The binder covered a largely hydrophobic patch on myelin P2 protein from Armadillidium nasatum, made up of the first turns of a helix, the loop leading into it and a second loop nearby.

Target sequence: MSKILGSYVLETSHNFDEFMKALGVGLVTRKLANATSPTIIFTEKDGVYNMKTVSTVKSYDISFKIGVEFDELASDGRKCKTTFTKDGDNKLIQVQKAENGKDAKYVREFTDTHLNLSCECDGVECKRTYKRKD

Starting minibinder, 94 residues: QNEEEERREIAREIYELAEEALGLSDGDDPEAKRFARKLRRFLKNTSIDELRRLKRKLKNDGGFMAYFMNAVLQATDDDEDDEDDEDDDRRRRR

At the start, binder residues D29 and E31 hydrogen-bonded to the beginning of the target helix, at L27 to T29. Around them, the binder's L22, F35, M69, N70 and L73 lay against a surface formed by target V28, K31, L32 and V57. All the structures and effects on binding described here came from computation, and none was measured.

Trial 1 made the changes L22E+E31Q+Y67I. In the binder, L22 had touched target V28 and K31, E31 had hydrogen-bonded to the target backbone from L27 to T29, and Y67 had grazed target T56. The modelled interface deteriorated sharply, and the starting design was kept. The variant could not be placed reliably on the target, and no single change could be blamed.

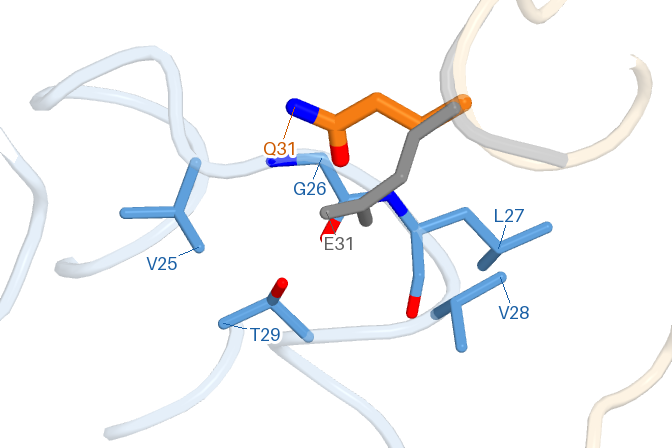
E31Q laid onto the earlier design's pose, with the old side chain in gray, the new one in orange and target V25 to T29 in blue. Only one of the repeated predictions is pictured each time, with dashes for its possible hydrogen bonds; some don't hold up in repeat predictions, and the text doesn't count them.

Trial 2 tested M69V in binder helix 4, where the methionine had rested on target L32. The modelled interface improved, making this the best design so far. Valine still reached L32, although binder L22 lost touch with target V28. A shorter, less flexible side chain may have made the same hydrophobic contact at a lower cost in mobility.

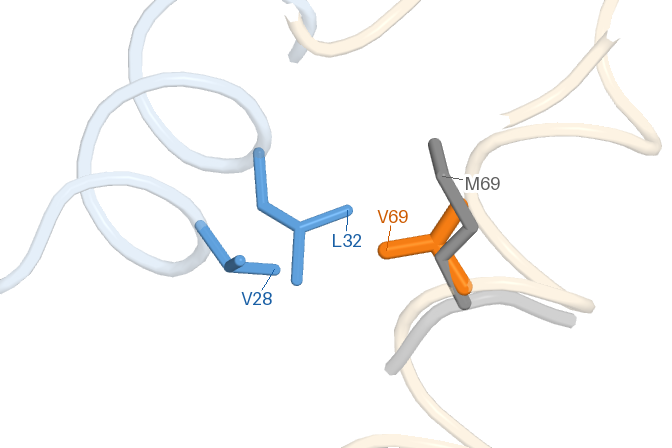
M69V with target V28 and L32.

In trial 3, L58V altered a residue of binder helix 3 that had no lasting contact with the target. The modelled interface deteriorated, and the variant was dropped. Valine made no steady contact either, so the contacts did not explain the result.

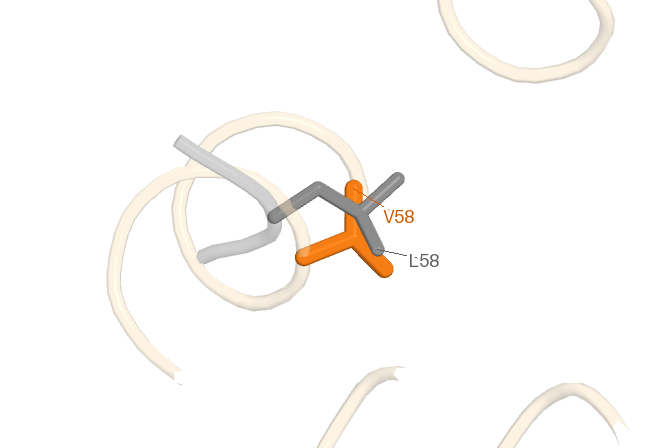
L58V, with no target residue near enough to be drawn.

Trial 4 introduced D29S in a binder loop, where the aspartate had leaned on target L27 and hydrogen-bonded to its backbone. A large deterioration of the modelled interface followed, with no dependable binding position. Serine, shorter and uncharged, probably could not replace the carboxylate in that bond.

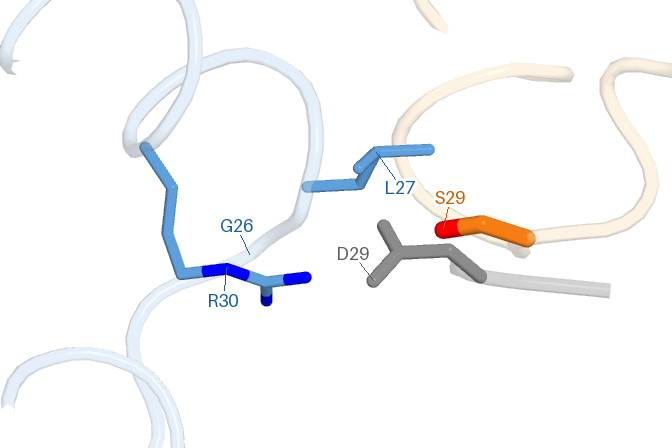
D29S with target G26, L27 and R30.

Trial 5 made E31D in binder helix 2. The glutamate had touched target G26, V28 and T29, with hydrogen bonds to the backbone of L27, V28 and T29 and to the T29 side chain. The modelled interface deteriorated severely, and the binder's placement became uncertain. Aspartate keeps the charge but is a carbon shorter, which suggested that reach mattered here.

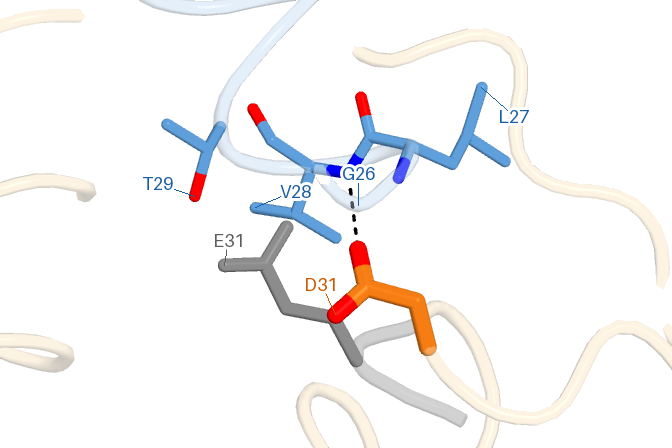
E31D with target G26, L27, V28 and T29.

Trial 6 combined E31M+V69L+N70D. Binder E31 had held the start of the target helix, V69 had touched target L32, and N70 had met target L32 and V57, hydrogen-bonding to the V57 backbone. The modelled interface deteriorated greatly, and no trustworthy arrangement emerged. Methionine cannot reproduce the hydrogen bonds of glutamate, a plausible cause, though the other changes may have contributed.

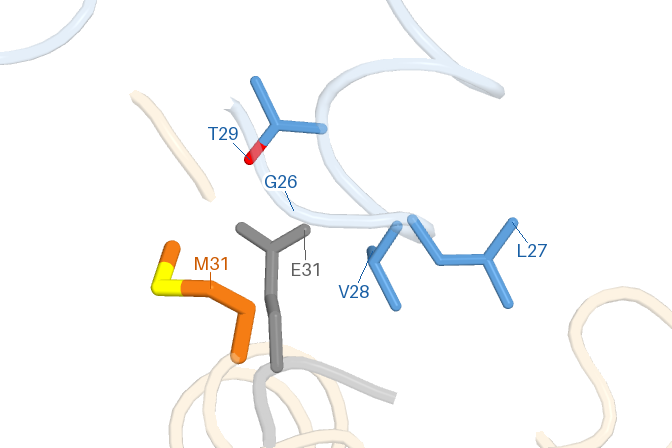
E31M with target G26 to T29.

In trial 7, L22K replaced the leucine of binder helix 1 that lay against target K31. The modelled interface deteriorated steeply, leaving the binder without a well-defined position. Leucine had probably covered the hydrocarbon stem of the target lysine, whereas another lysine would bring like charges together.

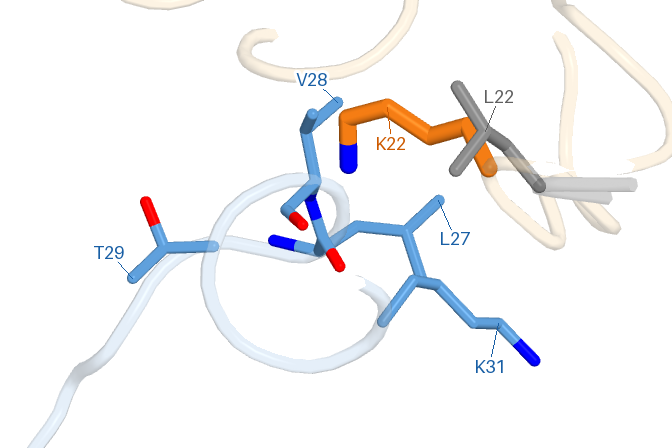
L22K laid onto the earlier design's pose, with target L27, V28, T29 and K31.

Trial 8 tested A18L, also in binder helix 1, at an alanine with no steady target contact. The modelled interface improved, and the change was carried forward with M69V. Leucine made no lasting contact either. It may have filled space within the binder and steadied the fold, but the contacts offered no explanation.

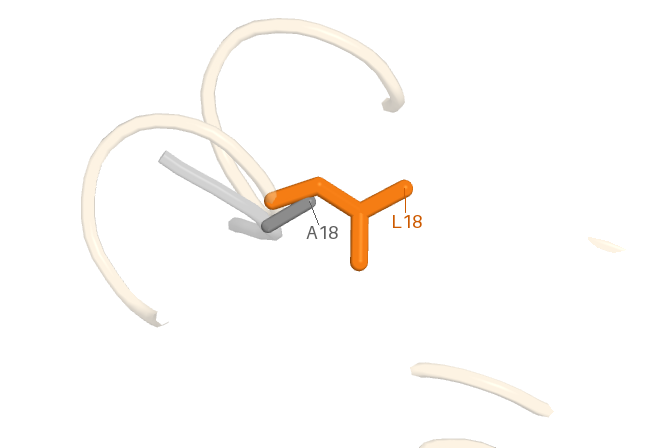
A18L, with no target residue within drawing distance.

Trial 9 brought together T46S+L58V+N70Y. Binder T46, in a loop, and L58 had no regular partners on the target, while N70 in helix 4 had touched target L32 and V57 and hydrogen-bonded to the V57 backbone. The modelled interface improved, and all three changes entered the best design so far. Tyrosine gave up the hydrogen bond but spread across target L32, V57 and K58. Its broad ring was a plausible source of the gain, especially as L58V alone had been unfavorable earlier, but no variant isolated it.

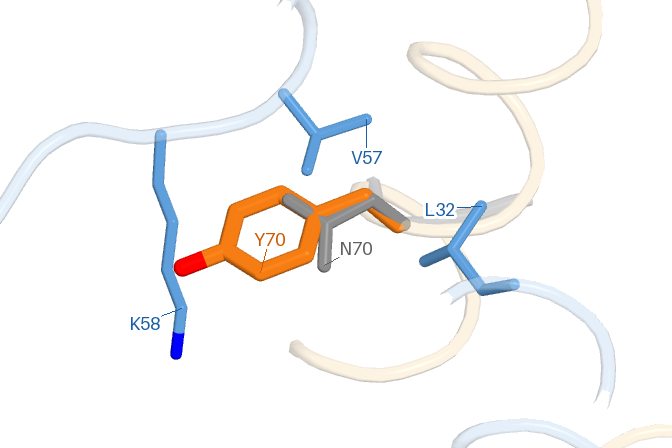
N70Y with target L32, V57 and K58.

Trial 10 placed L73K in binder helix 4, where leucine had sat against target V28. The modelled interface deteriorated. Lysine touched target T29 instead, and the likely cost was the loss of a well-fitted hydrophobic partner for V28.

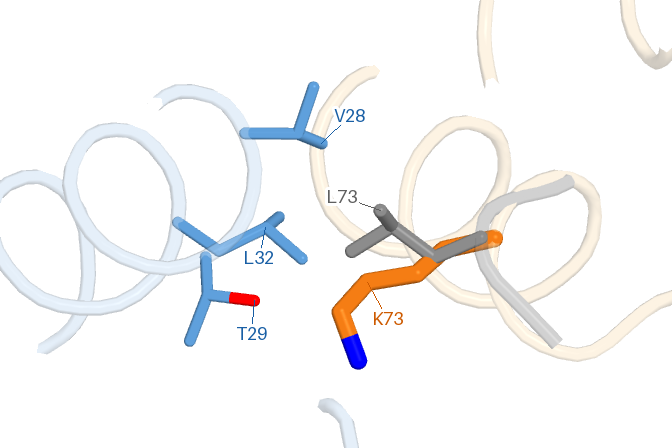
L73K with target V28, T29 and L32.

Trial 11 applied E31D to the updated design, in which the glutamate still hydrogen-bonded along target L27 to T29. The modelled interface deteriorated by a wide margin. Aspartate kept only a contact with target G26 and a bond to the V28 backbone. Binder D29 also lost its contact with target G26 and its bond to L27, and binder A32 parted from L27. The shorter side chain apparently could not span the site, and its neighbors were displaced with it.

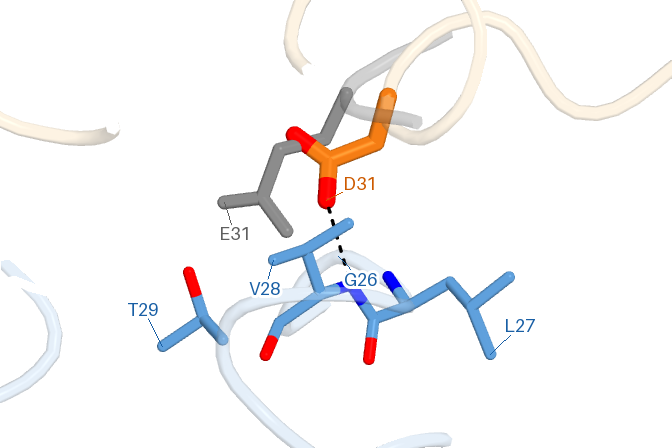
E31D beside target G26 to T29.

In trial 12, L73F exchanged the binder leucine on target V28 for an aromatic residue. The modelled interface deteriorated heavily. Phenylalanine still touched V28, but binder A32 came away from target L27. Taken with L73K, this suggested that the position needed leucine's size and shape as well as its hydrophobicity.

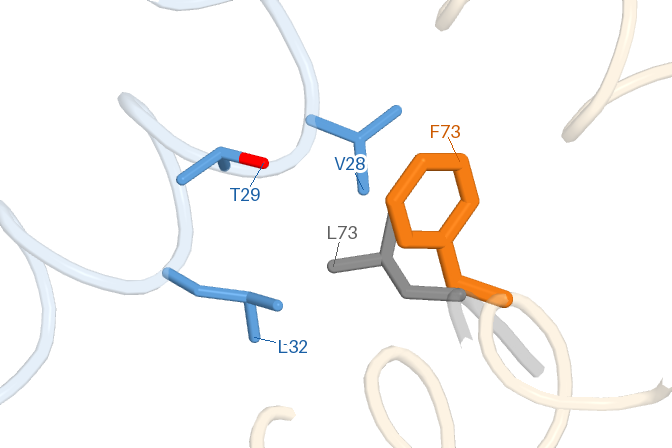
L73F with target V28, T29 and L32.

Trial 13 made G23Y at a binder loop glycine that had only brushed target L27. The result was a strong deterioration of the modelled interface. Tyrosine reached target K31, while binder D29 lost its contact with target G26. Glycine allows backbone shapes that other residues resist, so the change may have distorted the loop leading to D29.

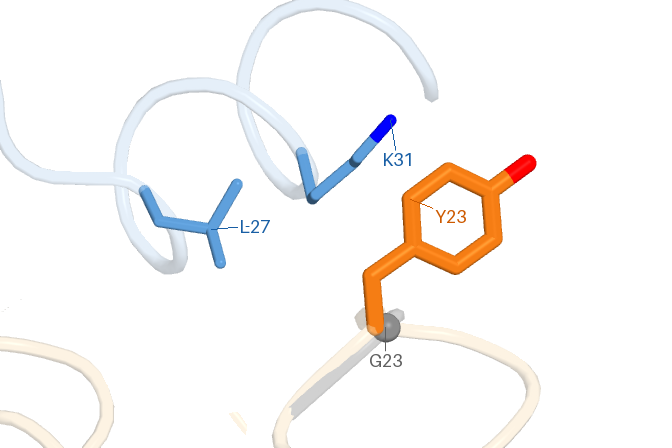
G23Y with target L27 and K31.

Trial 14 tested E31S+A66I+V69L. Binder E31 had bonded to the first turn of the target helix, A66 had skimmed target L32 and V57, and V69 had rested on L32. The modelled interface deteriorated drastically, and the complex had no reliable geometry. Serine probably lacked the reach and charge of glutamate, although crowding by the larger residues in helix 4 could not be excluded.

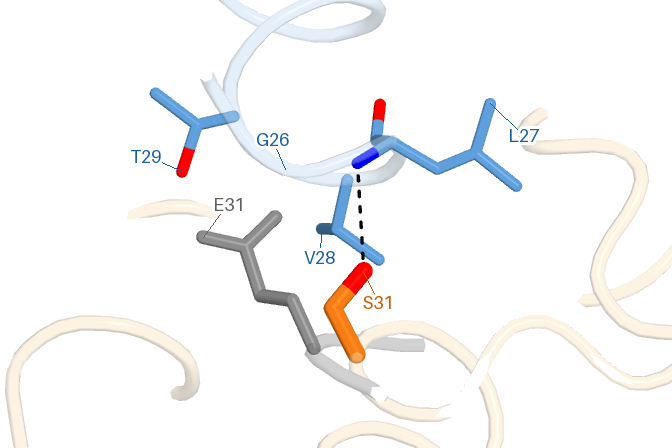
E31S with target G26, L27, V28 and T29.

Trial 15 combined L22E+E31S+V69W, at binder positions that had engaged target K31, the start of the target helix and target L32, respectively. The modelled interface deteriorated sharply, with no credible placement of the binder. Losing the E31 hydrogen bonds would fit the earlier trials, but the separate effects could not be untangled.

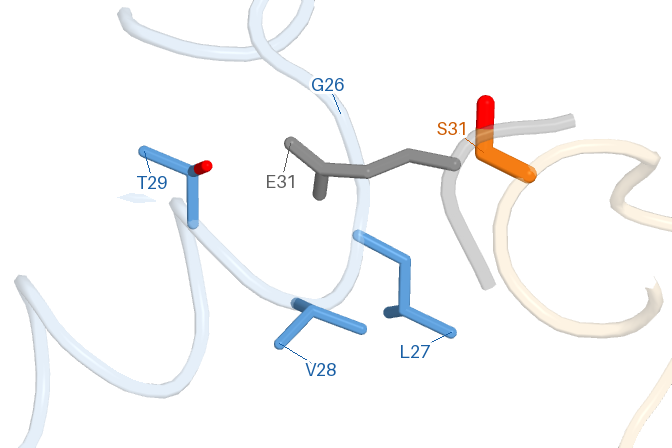
E31S laid onto the earlier design's pose, with target G26 to T29.

In trial 16, A21L enlarged a residue of binder helix 1 that had made only glancing contact with target K31. The modelled interface deteriorated. Leucine found no steady partner on the target, and the contacts gave little clue to the cause.

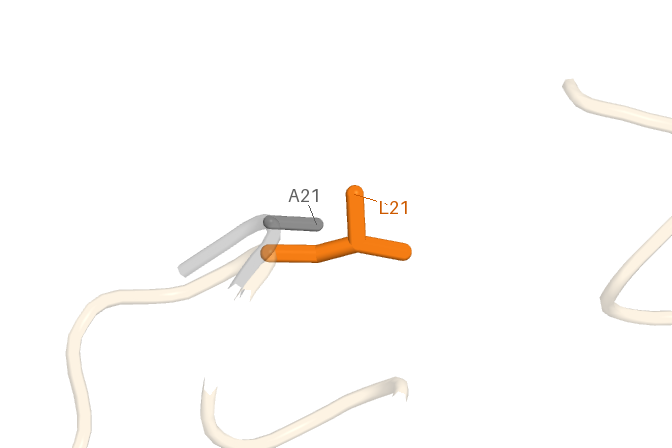
A21L, with no target residue close enough to appear.

Trial 17 made D29R, at the binder aspartate that touched target G26 and L27 and hydrogen-bonded to the L27 backbone. The modelled interface deteriorated severely, and the variant could not be positioned with any certainty. The start of a helix exposes backbone NH groups and carries a partial positive charge, so it probably suited an acid far better than arginine.

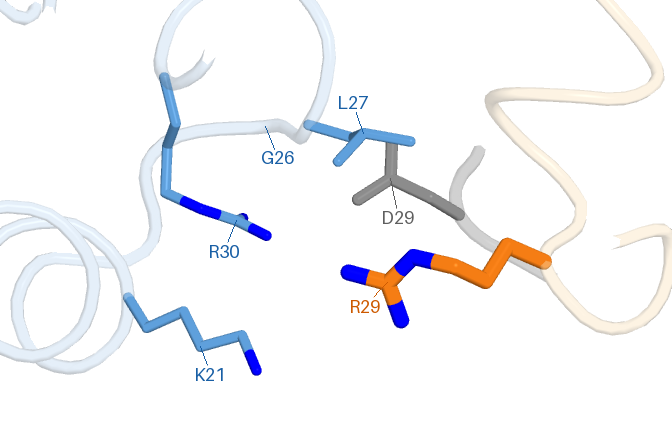
D29R laid onto the earlier design's pose, with target K21, G26, L27 and R30.

Trial 18 tested D29T at the same aspartate, beside target G26 and L27. Here too the modelled interface deteriorated greatly and no dependable arrangement was found. Threonine, like serine and arginine, lacks a carboxylate, which strengthened the inference that this group was needed.

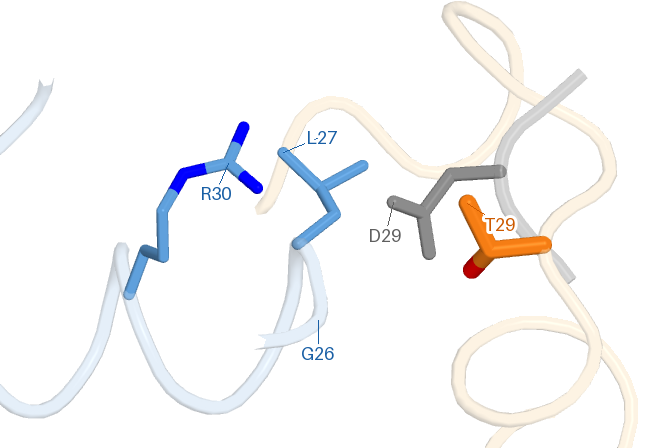
D29T with target G26, L27 and R30.

Trial 19 introduced L22S at the binder leucine resting on target K31. The modelled interface showed a large deterioration. Serine only grazed target V28 and K31. Binder D26 gained a contact with target L27, but binder D29 lost target G26 and binder A32 lost L27. As with the charged replacements at this position, removing a hydrophobic support probably unsettled the way the binder sat.

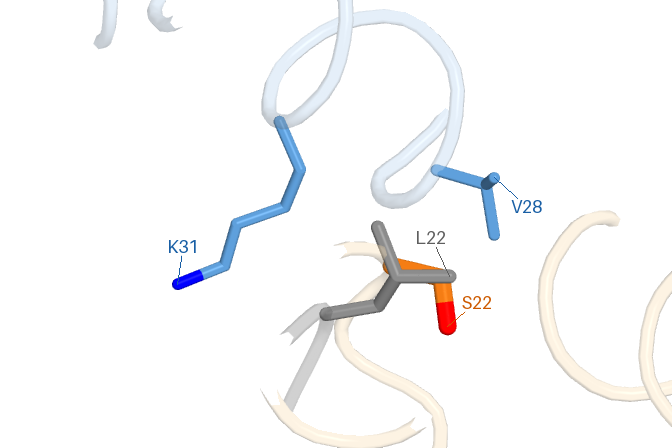
L22S with target V28 and K31.

The best design overall came from trial 9 and carried A18L+T46S+L58V+M69V+N70Y. Its modelled interface was greatly improved over the start and was predicted with confidence.

Final sequence: QNEEEERREIAREIYELLEEALGLSDGDDPEAKRFARKLRRFLKNSSIDELRRLKRKVKNDGGFMAYFVYAVLQATDDDEDDEDDEDDDRRRRR

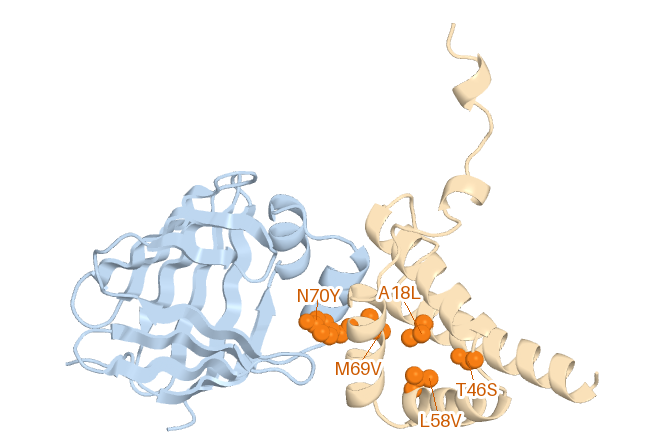
The whole final complex, with the target in pale blue, the binder in pale orange and the side chains that differ from the start as orange spheres.

The predictions favored a binder that met the start of the target helix with acidic side chains: aspartate at binder position 29 for the backbone of target L27, and glutamate at binder position 31 for the backbone of target L27 to T29 and the T29 hydroxyl. Every variant that altered either fared far worse, even with aspartate in place of glutamate.

Around these they favored closely fitted hydrophobic side chains: binder L22 on target K31, binder L73 on target V28, a compact valine at binder position 69 on target L32, and probably tyrosine at binder position 70 across target L32, V57 and K58. Binder A32 and F35 touched target L27 and V28, respectively, but were never varied. Away from the interface, leucine was preferred to alanine at binder position 18. The predictions weighed against polar or charged residues at binder position 22, lysine or phenylalanine at 73, and added bulk at 21 or at the loop glycine 23.